# Substitutions in a minibinder against molybdopterin synthase

A phenylalanine projects from a helix of the target, offering a hydrophobic foothold beside a β-strand whose backbone is available for pairing. The target is the catalytic subunit of molybdopterin synthase from Desulfuromonadia, and its partner here is a 63-residue minibinder.

Target sequence: MVSFTPDPIDPAAAHELLRISEDGRNGSVLLHYAVVKQQASENGITTGIEYQAVGDVEENLKAIEFSMKEGWRLHEVLLLRRSGTVKVGEIISLVGVASPSSDDAFAACRFGLESFKKMYAIAKREIYG

Starting binder: DDDDDYYDILVVEGDFPNAPDLPNPAMVVIDDDDDDGDPTVSVETKDGDWIEMTFSDFLELIQ

Predicted starting complex, target first:
């Protein structure tokens, strides 16, 4: 499942979705998520980040999901990216995987994260307080 | 680039035969300030404290 959403990302709901997709006893569930932090810069203190689509974000997310499911043994893949303004303490992005193999879960999650860093379909702008 | 504006959290649910004292799921904060390929991480204990180790040491712990 992939989403580029203005709605807050709930890591507990994401975790539960991944657990339901697995037999619950014979595999690994792995979530990675990035949280906006307060940071000083030459322009002031960052209070948020704005994300805008400059390309087809959902098509890119679906391509990443497909590559992950082709490359590893995965029960489920979850790729979430926030749109609009993301404030300090909120989640920017989430990569979730469920797999019968821990090695596959970590490898697929790493691929998802690297793929997020290479996405040019999303532009960011820092917001200062 | 994006690394300066956020921190990373990793949640791992699995079977930890070599680390029975870790919570399951385990919560890990990546304290990546140097990005040398083996970042320092903070791992939550059952008591709610945090212990530092390298990411490689964490991966070995949960094998």
């Amino acid at each position: 499942m992939v989403s580029f959403t203005p709605d807050p990302i709930d890591p507990a709901a994401a975790h539960e979705l991944l657990r339901i997709s697995e037999d619950g006893r014979n595999g690994s569930v792995l979530l990675h998520y990035a949280v906006v932090k307060q940071q000083a810069s030459e322009n002031g203190i960052t209070t948020g980040i704005e994300y805008q689509a400059v390309g087809d974000v959902e098509e890119n997310l679906k391509a990443i999901e497909f590559s992950m499911k082709e490359g590893w043994r995965l029960h489920e893949v979850l790729l979430l990216r926030r749109s609009g303004t993301v404030k300090v303490g909120e989640i920017i992005s989430l990569v979730g995987v469920a797999s019968p193999s821990s090695d596959d879960a970590f490898a697929a999650c790493r691929f998802g994260l690297e793929s997020f860093k290479k996405m040019y379909a999303i532009a960011k702008r820092e917001i200062y307080g | 680039d994006d690394d300066d504006d956020y921190y990373d959290i990793l949640v791992v649910e699995g079977d930890f035969p070599n680390a029975p004292d870790l919570p399951n799921p385990a919560m890990v904060v990546i304290d990546d300030d140097d990005d040398d390929g083996d970042p320092t991480v903070s791992v939550e204990t059952k008591d709610g404290d945090w212990i530092e180790m390298t990411f490689s040491d964490f991966l070995e712990l949960i094998q």

All structures and binding effects below are computed predictions, and none has been measured.

The binder's first strand, Tyr6 to Glu13, pairs with the target strand containing Val29 to Val35. An acidic binder loop leads into it near target Lys124 and Glu126, while Leu59 and Ile62 of the binder's helix meet that phenylalanine, Phe106. Each variant is made from the incumbent, the best design so far, and compared with it.

## E13Y

Binder Glu13, on the first strand, hydrogen-bonds to target His15 and forms a salt bridge with Arg19. Variant E13Y behaves as a compromised binder in the prediction and is dropped.

Tyrosine keeps the backbone bond to target Val29 and lies against His15, Val29 and Leu31. That packing apparently cannot repay the lost polar interactions, and binder Pro25 also loses touch with target His15.

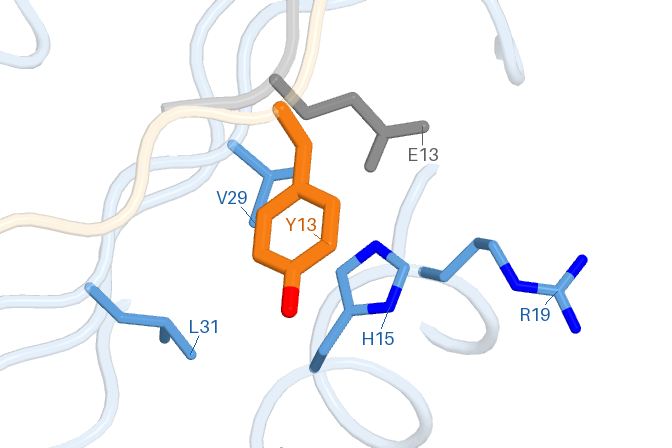
E13Y, with the old side chain in gray, the new one in orange, and target His15, Arg19, Val29 and Leu31 in blue. Here and below, any dashes link polar atoms that lie close in one sampled model; only those that persist from model to model count as bonds in the text.

## D5G+Y6E

In the binder's loop, Asp5 pairs with target Lys124 and touches Ile49 and the like-charged Glu126. On the strand, Tyr6 rests against target Ala34 and Ile92. D5G+Y6E yields a binder predicted to match the incumbent, which stays.

Gly5 keeps the backbone bond to target Lys37 and adds one to Gln39, while Glu6 retains only the Ile92 contact. Relief of charge repulsion may offset the losses, though the two effects cannot be separated.

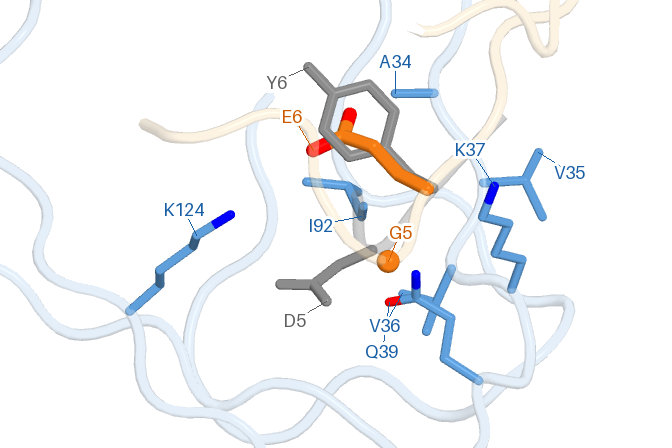
D5G+Y6E, with target residues including Ala34, Lys37, Gln39, Ile92 and Lys124.

## L10F

Binder Leu10 sits mid-strand against target Leu30 and His32. The L10F variant is expected to bind less avidly than the incumbent.

The ring keeps both contacts and also reaches target Leu113, so the contacts alone do not explain the decline. A rigid aromatic may fit this space less comfortably.

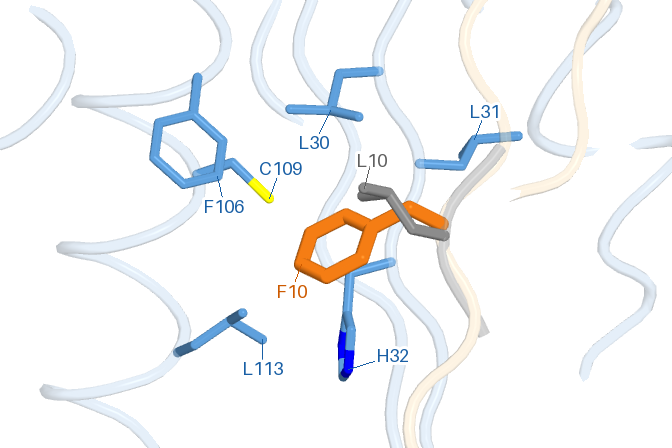
L10F among target Leu30, His32, Phe106 and Leu113.

## L10A+E13Y

This pair trims binder Leu10, which touches target Leu30 and His32, and replaces Glu13, the partner of target His15 and Arg19. For this binder, L10A+E13Y is predicted to hinder binding.

No reliable bound arrangement emerges. Since E13Y is unfavorable alone, the alanine's share is unknown.

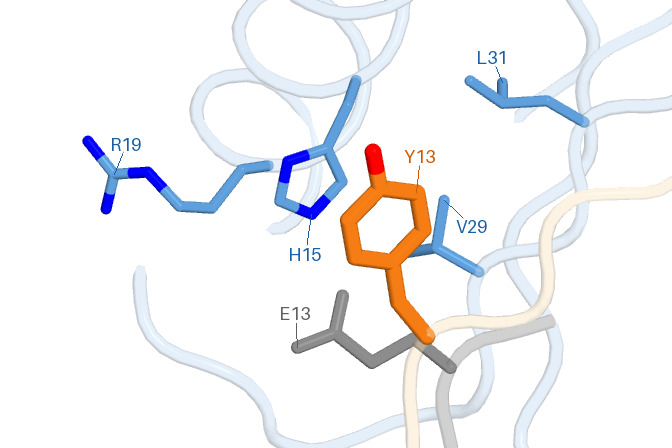
The E13Y substitution of this pair, with target His15, Arg19, Val29 and Leu31.

## V12E

Binder Val12 points from the strand toward target Leu30 and Phe106. The computed binding outlook for V12E is strongly negative.

The variant cannot be placed on the target with confidence. A plausible cause is the cost of stripping water from a carboxylate between hydrophobic side chains.

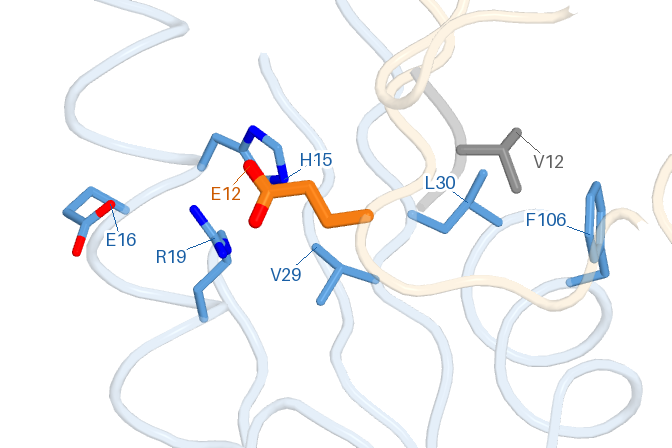
V12E laid onto the earlier design's pose, near target Val29, Leu30 and Phe106.

## I9V

Binder Ile9 meets target Tyr33 through both backbone pairing and side-chain contact. Variant I9V is modelled as an improved binder and becomes the incumbent.

Valine keeps the same interactions, leaving the gain unexplained by contacts. It may fit more easily while preserving the β-branching that favors a strand.

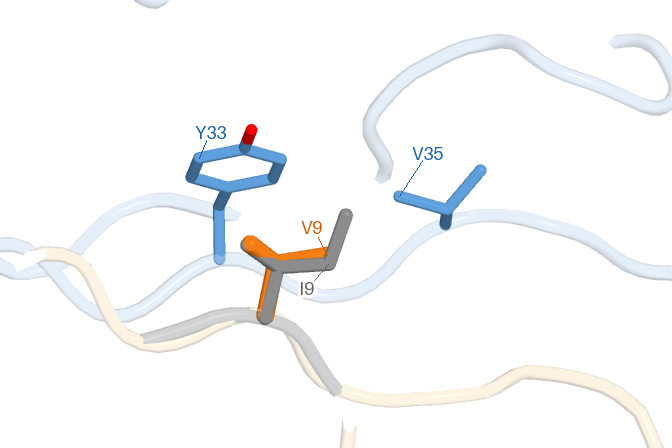
I9V beside target Tyr33 and Val35.

## D5N

The binder's loop residue Asp5 is attracted by target Lys124 and repelled by Glu126. D5N yields predicted binding equivalent to the incumbent's and is not kept.

Asparagine gives up the salt bridge but hydrogen-bonds to Glu126, which looks like an even trade.

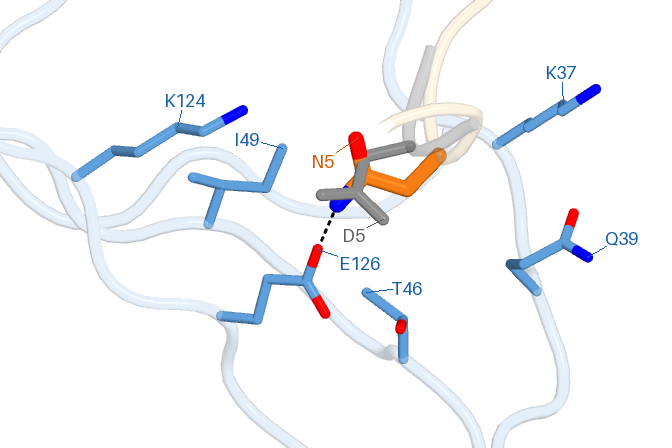
D5N with target Lys37, Ile49, Lys124 and Glu126.

## V9L+I62L

Binder Val9 touches target Tyr33 from the strand, and Ile62 touches target Phe106 from the helix. The V9L+I62L variant is expected to bind far less avidly than the incumbent.

Both contacts survive, and Leu62 also reaches target Ser102. Binder Val11 and Phe55 even gain contacts with target Tyr33 and Phe106, respectively, so the contacts do not account for the drop. Both substitutions remove β-branching, which may matter for fit, but neither can be blamed alone.

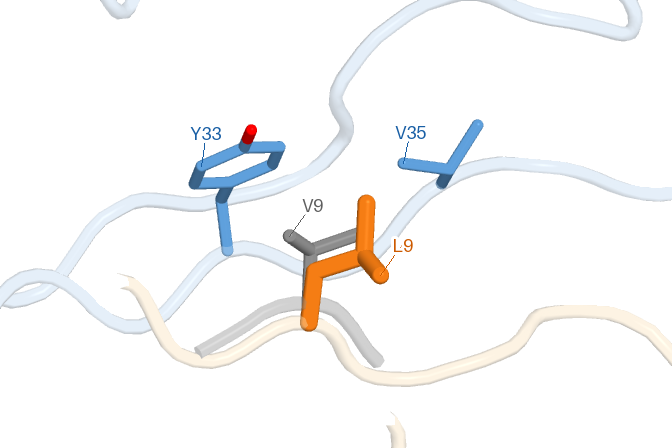
The V9L substitution beside target Tyr33 and Val35.

## E13L

Leucine replaces the binder carboxylate that engages target His15 and Arg19. In the prediction, E13L severely hinders binding.

The modelled complex is too uncertain to read contacts from. Presumably leucine suffers because its side chain can supply neither the hydrogen bond nor the salt bridge.

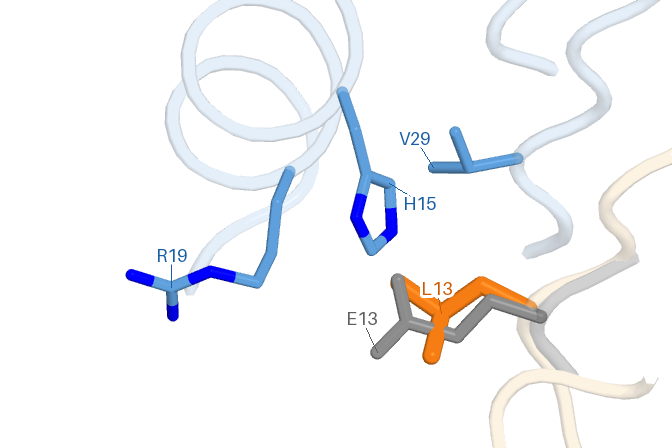
E13L with target His15, Arg19 and Val29.

## D8E

In the incumbent, strand residue Asp8 touches target His32 without the hydrogen bond seen in the starting design. The predicted binding outlook for D8E is positive, and it joins I9V in the new incumbent.

Glu8 both touches His32 and hydrogen-bonds to it. The extra methylene probably lets the same charge reach a better position.

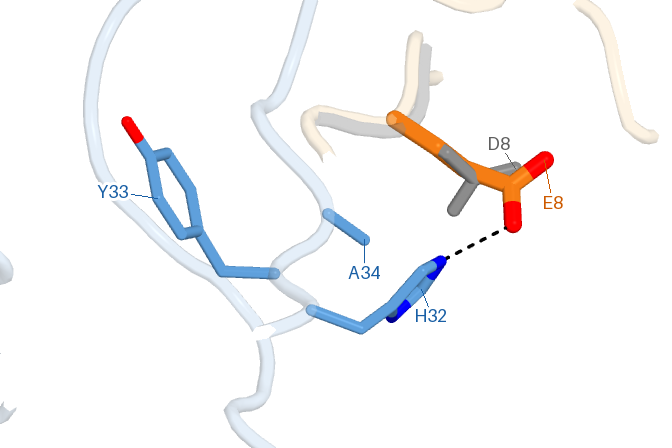
D8E alongside target His32, Tyr33 and Ala34.

## E13M

Binder Glu13 still bonds to target His15 and Arg19. Variant E13M is computed to be a weaker binder than the incumbent.

Methionine lies along target Arg19 and Val29 with the backbone pairing intact, but both polar side-chain interactions disappear, as does binder Pro25's contact with His15. Touching the arginine seems a poor substitute for complementing its charge.

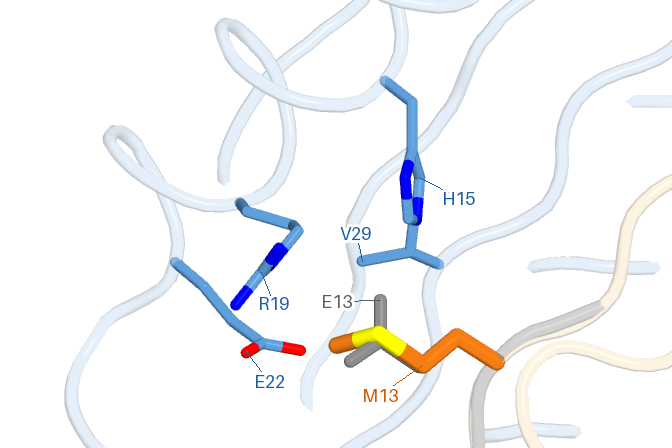
E13M near target His15, Arg19, Glu22 and Val29.

## D5K

This substitution reverses the charge of binder Asp5, next to target Ile49, Lys124 and Glu126. D5K yields a binder modelled as level with the incumbent, so aspartate stays.

Lysine loses the Ile49 contact and forms a salt bridge with Glu126 in place of Lys124. With both charges on offer, this patch appears to accept either sign.

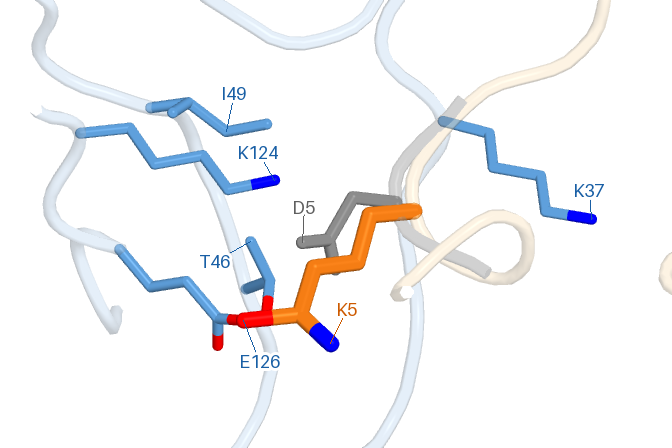
D5K with target Lys37, Ile49, Lys124 and Glu126.

## D1G+I62V

The binder's terminal Asp1 only grazes target Lys124, while helical Ile62 leans on target Phe106. The D1G+I62V variant is predicted to bind more avidly than the incumbent and replaces it.

Gly1 makes no lasting target contact. Val62 stays on Phe106, joined by binder Gln63, while binder Asp5 and Leu10 lose packing against target Glu126 and Leu30, respectively. The smaller valine may let the helix end settle around Phe106, but either substitution could supply the gain.

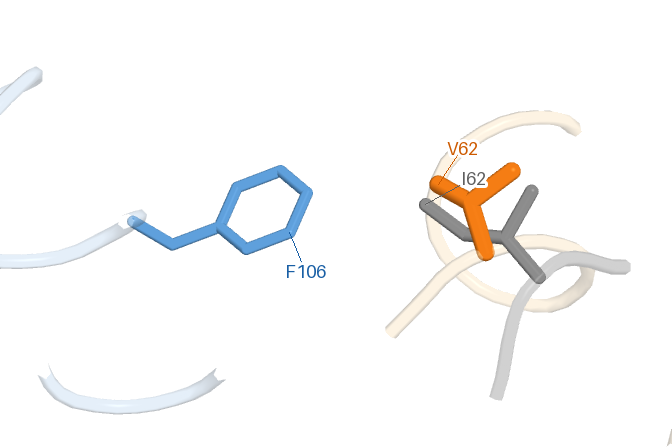
The I62V substitution against target Phe106.

## E13N

A shorter, neutral amide replaces binder Glu13 opposite target His15 and Arg19. For this binder, E13N is expected to hinder binding.

Asparagine preserves the hydrogen bond to His15 and the backbone bond to target Val29, yet loses the salt bridge. This is the clearest sign that the charge pairing with Arg19 matters.

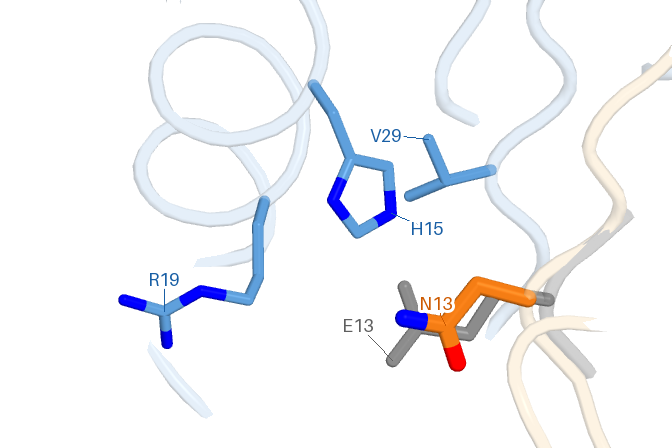
E13N facing target His15, Arg19 and Val29.

## E13Y on the updated incumbent

Binder Glu13 has kept target His15 and Arg19 as partners through the accepted substitutions. The modelled outlook for E13Y in this background is negative.

Tyrosine again trades the polar interactions for contact with target His15, Val29 and Leu31. Binder Pro25 leaves His15, and binder Leu10 replaces Val12 against target Leu30. The changes elsewhere apparently do not make the salt bridge dispensable.

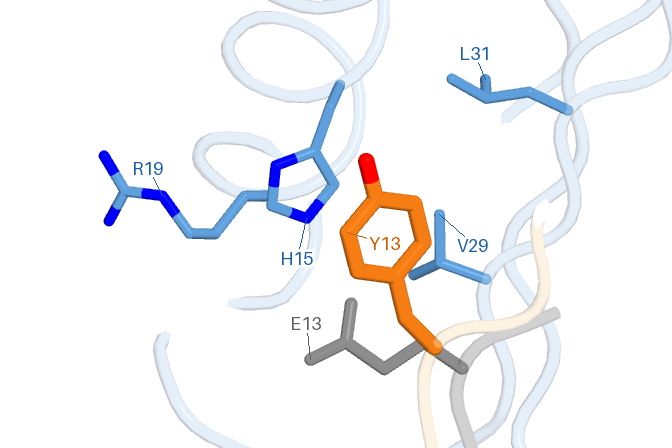
E13Y with target His15, Arg19, Val29 and Leu31.

## D4G

Binder Asp4, in the leading loop, rests against target Gln39. Variant D4G behaves in the prediction as the incumbent's equal and is not adopted.

Glycine only brushes target Lys37 and Gln39, and binder Tyr7 loses its contact with Lys37. These peripheral contacts probably contribute little.

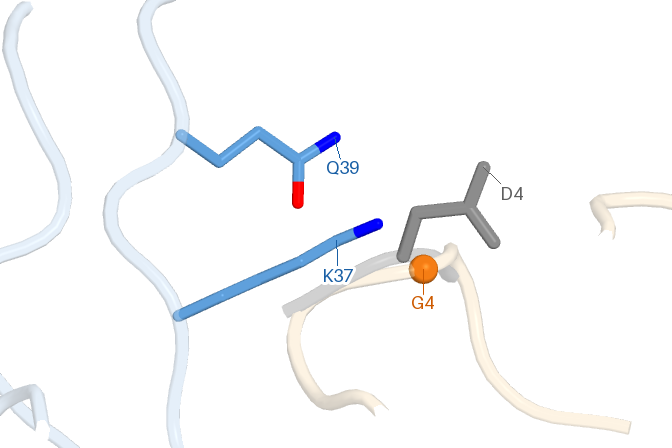
D4G near target Lys37 and Gln39.

## D5N+E13Y

Binder Asp5 and Glu13 form salt bridges at opposite ends of the strand, with target Lys124 and Arg19 respectively. D5N+E13Y yields a looser predicted binder, and the incumbent stands.

Asn5 hydrogen-bonds to target Glu126, and Tyr13 lies against target His15, Val29 and Leu31. Binder Val12 and Pro25 lose their contacts with target Leu30 and His15. Given the single substitutions, E13Y is the likely cause.

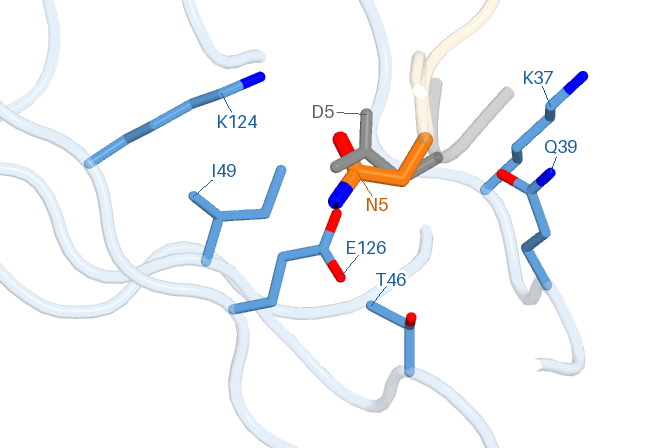
The D5N substitution with target Lys37, Ile49, Lys124 and Glu126.

## What this target wants from a binder

The best design carries D1G+D8E+I9V+I62V. It is predicted to bind far better than the start, with a confidently modelled interface.

Final binder: GDDDDYYEVLVVEGDFPNAPDLPNPAMVVIDDDDDDGDPTVSVETKDGDWIEMTFSDFLELVQ

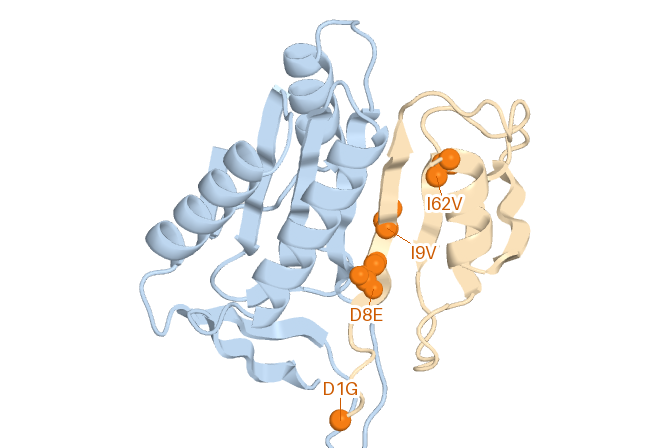
The final complex, with the target in pale blue, the binder in pale orange, and side chains that differ from the start as orange spheres.

The predictions favor a binder strand paired along target Val29 to Val35, with compact hydrophobic side chains: valine at position 9 against Tyr33, leucine at 10 against His32, and valine at 12 against Leu30 and Phe106. They also favor glutamate at 8 to reach target His32, and at 13 to engage target His15 and Arg19. Binder Leu59, Val62 and Gln63 cover Phe106, although the support for Val62 comes only in combination with Gly1. Loop positions 4 and 5 appear tolerant.

The predictions argue against a neutral residue at binder position 13, glutamate at 12, phenylalanine at 10, and leucines at 9 and 62 together. Extra contacts alone are a poor guide here, since several variants gain them while their predicted binding weakens.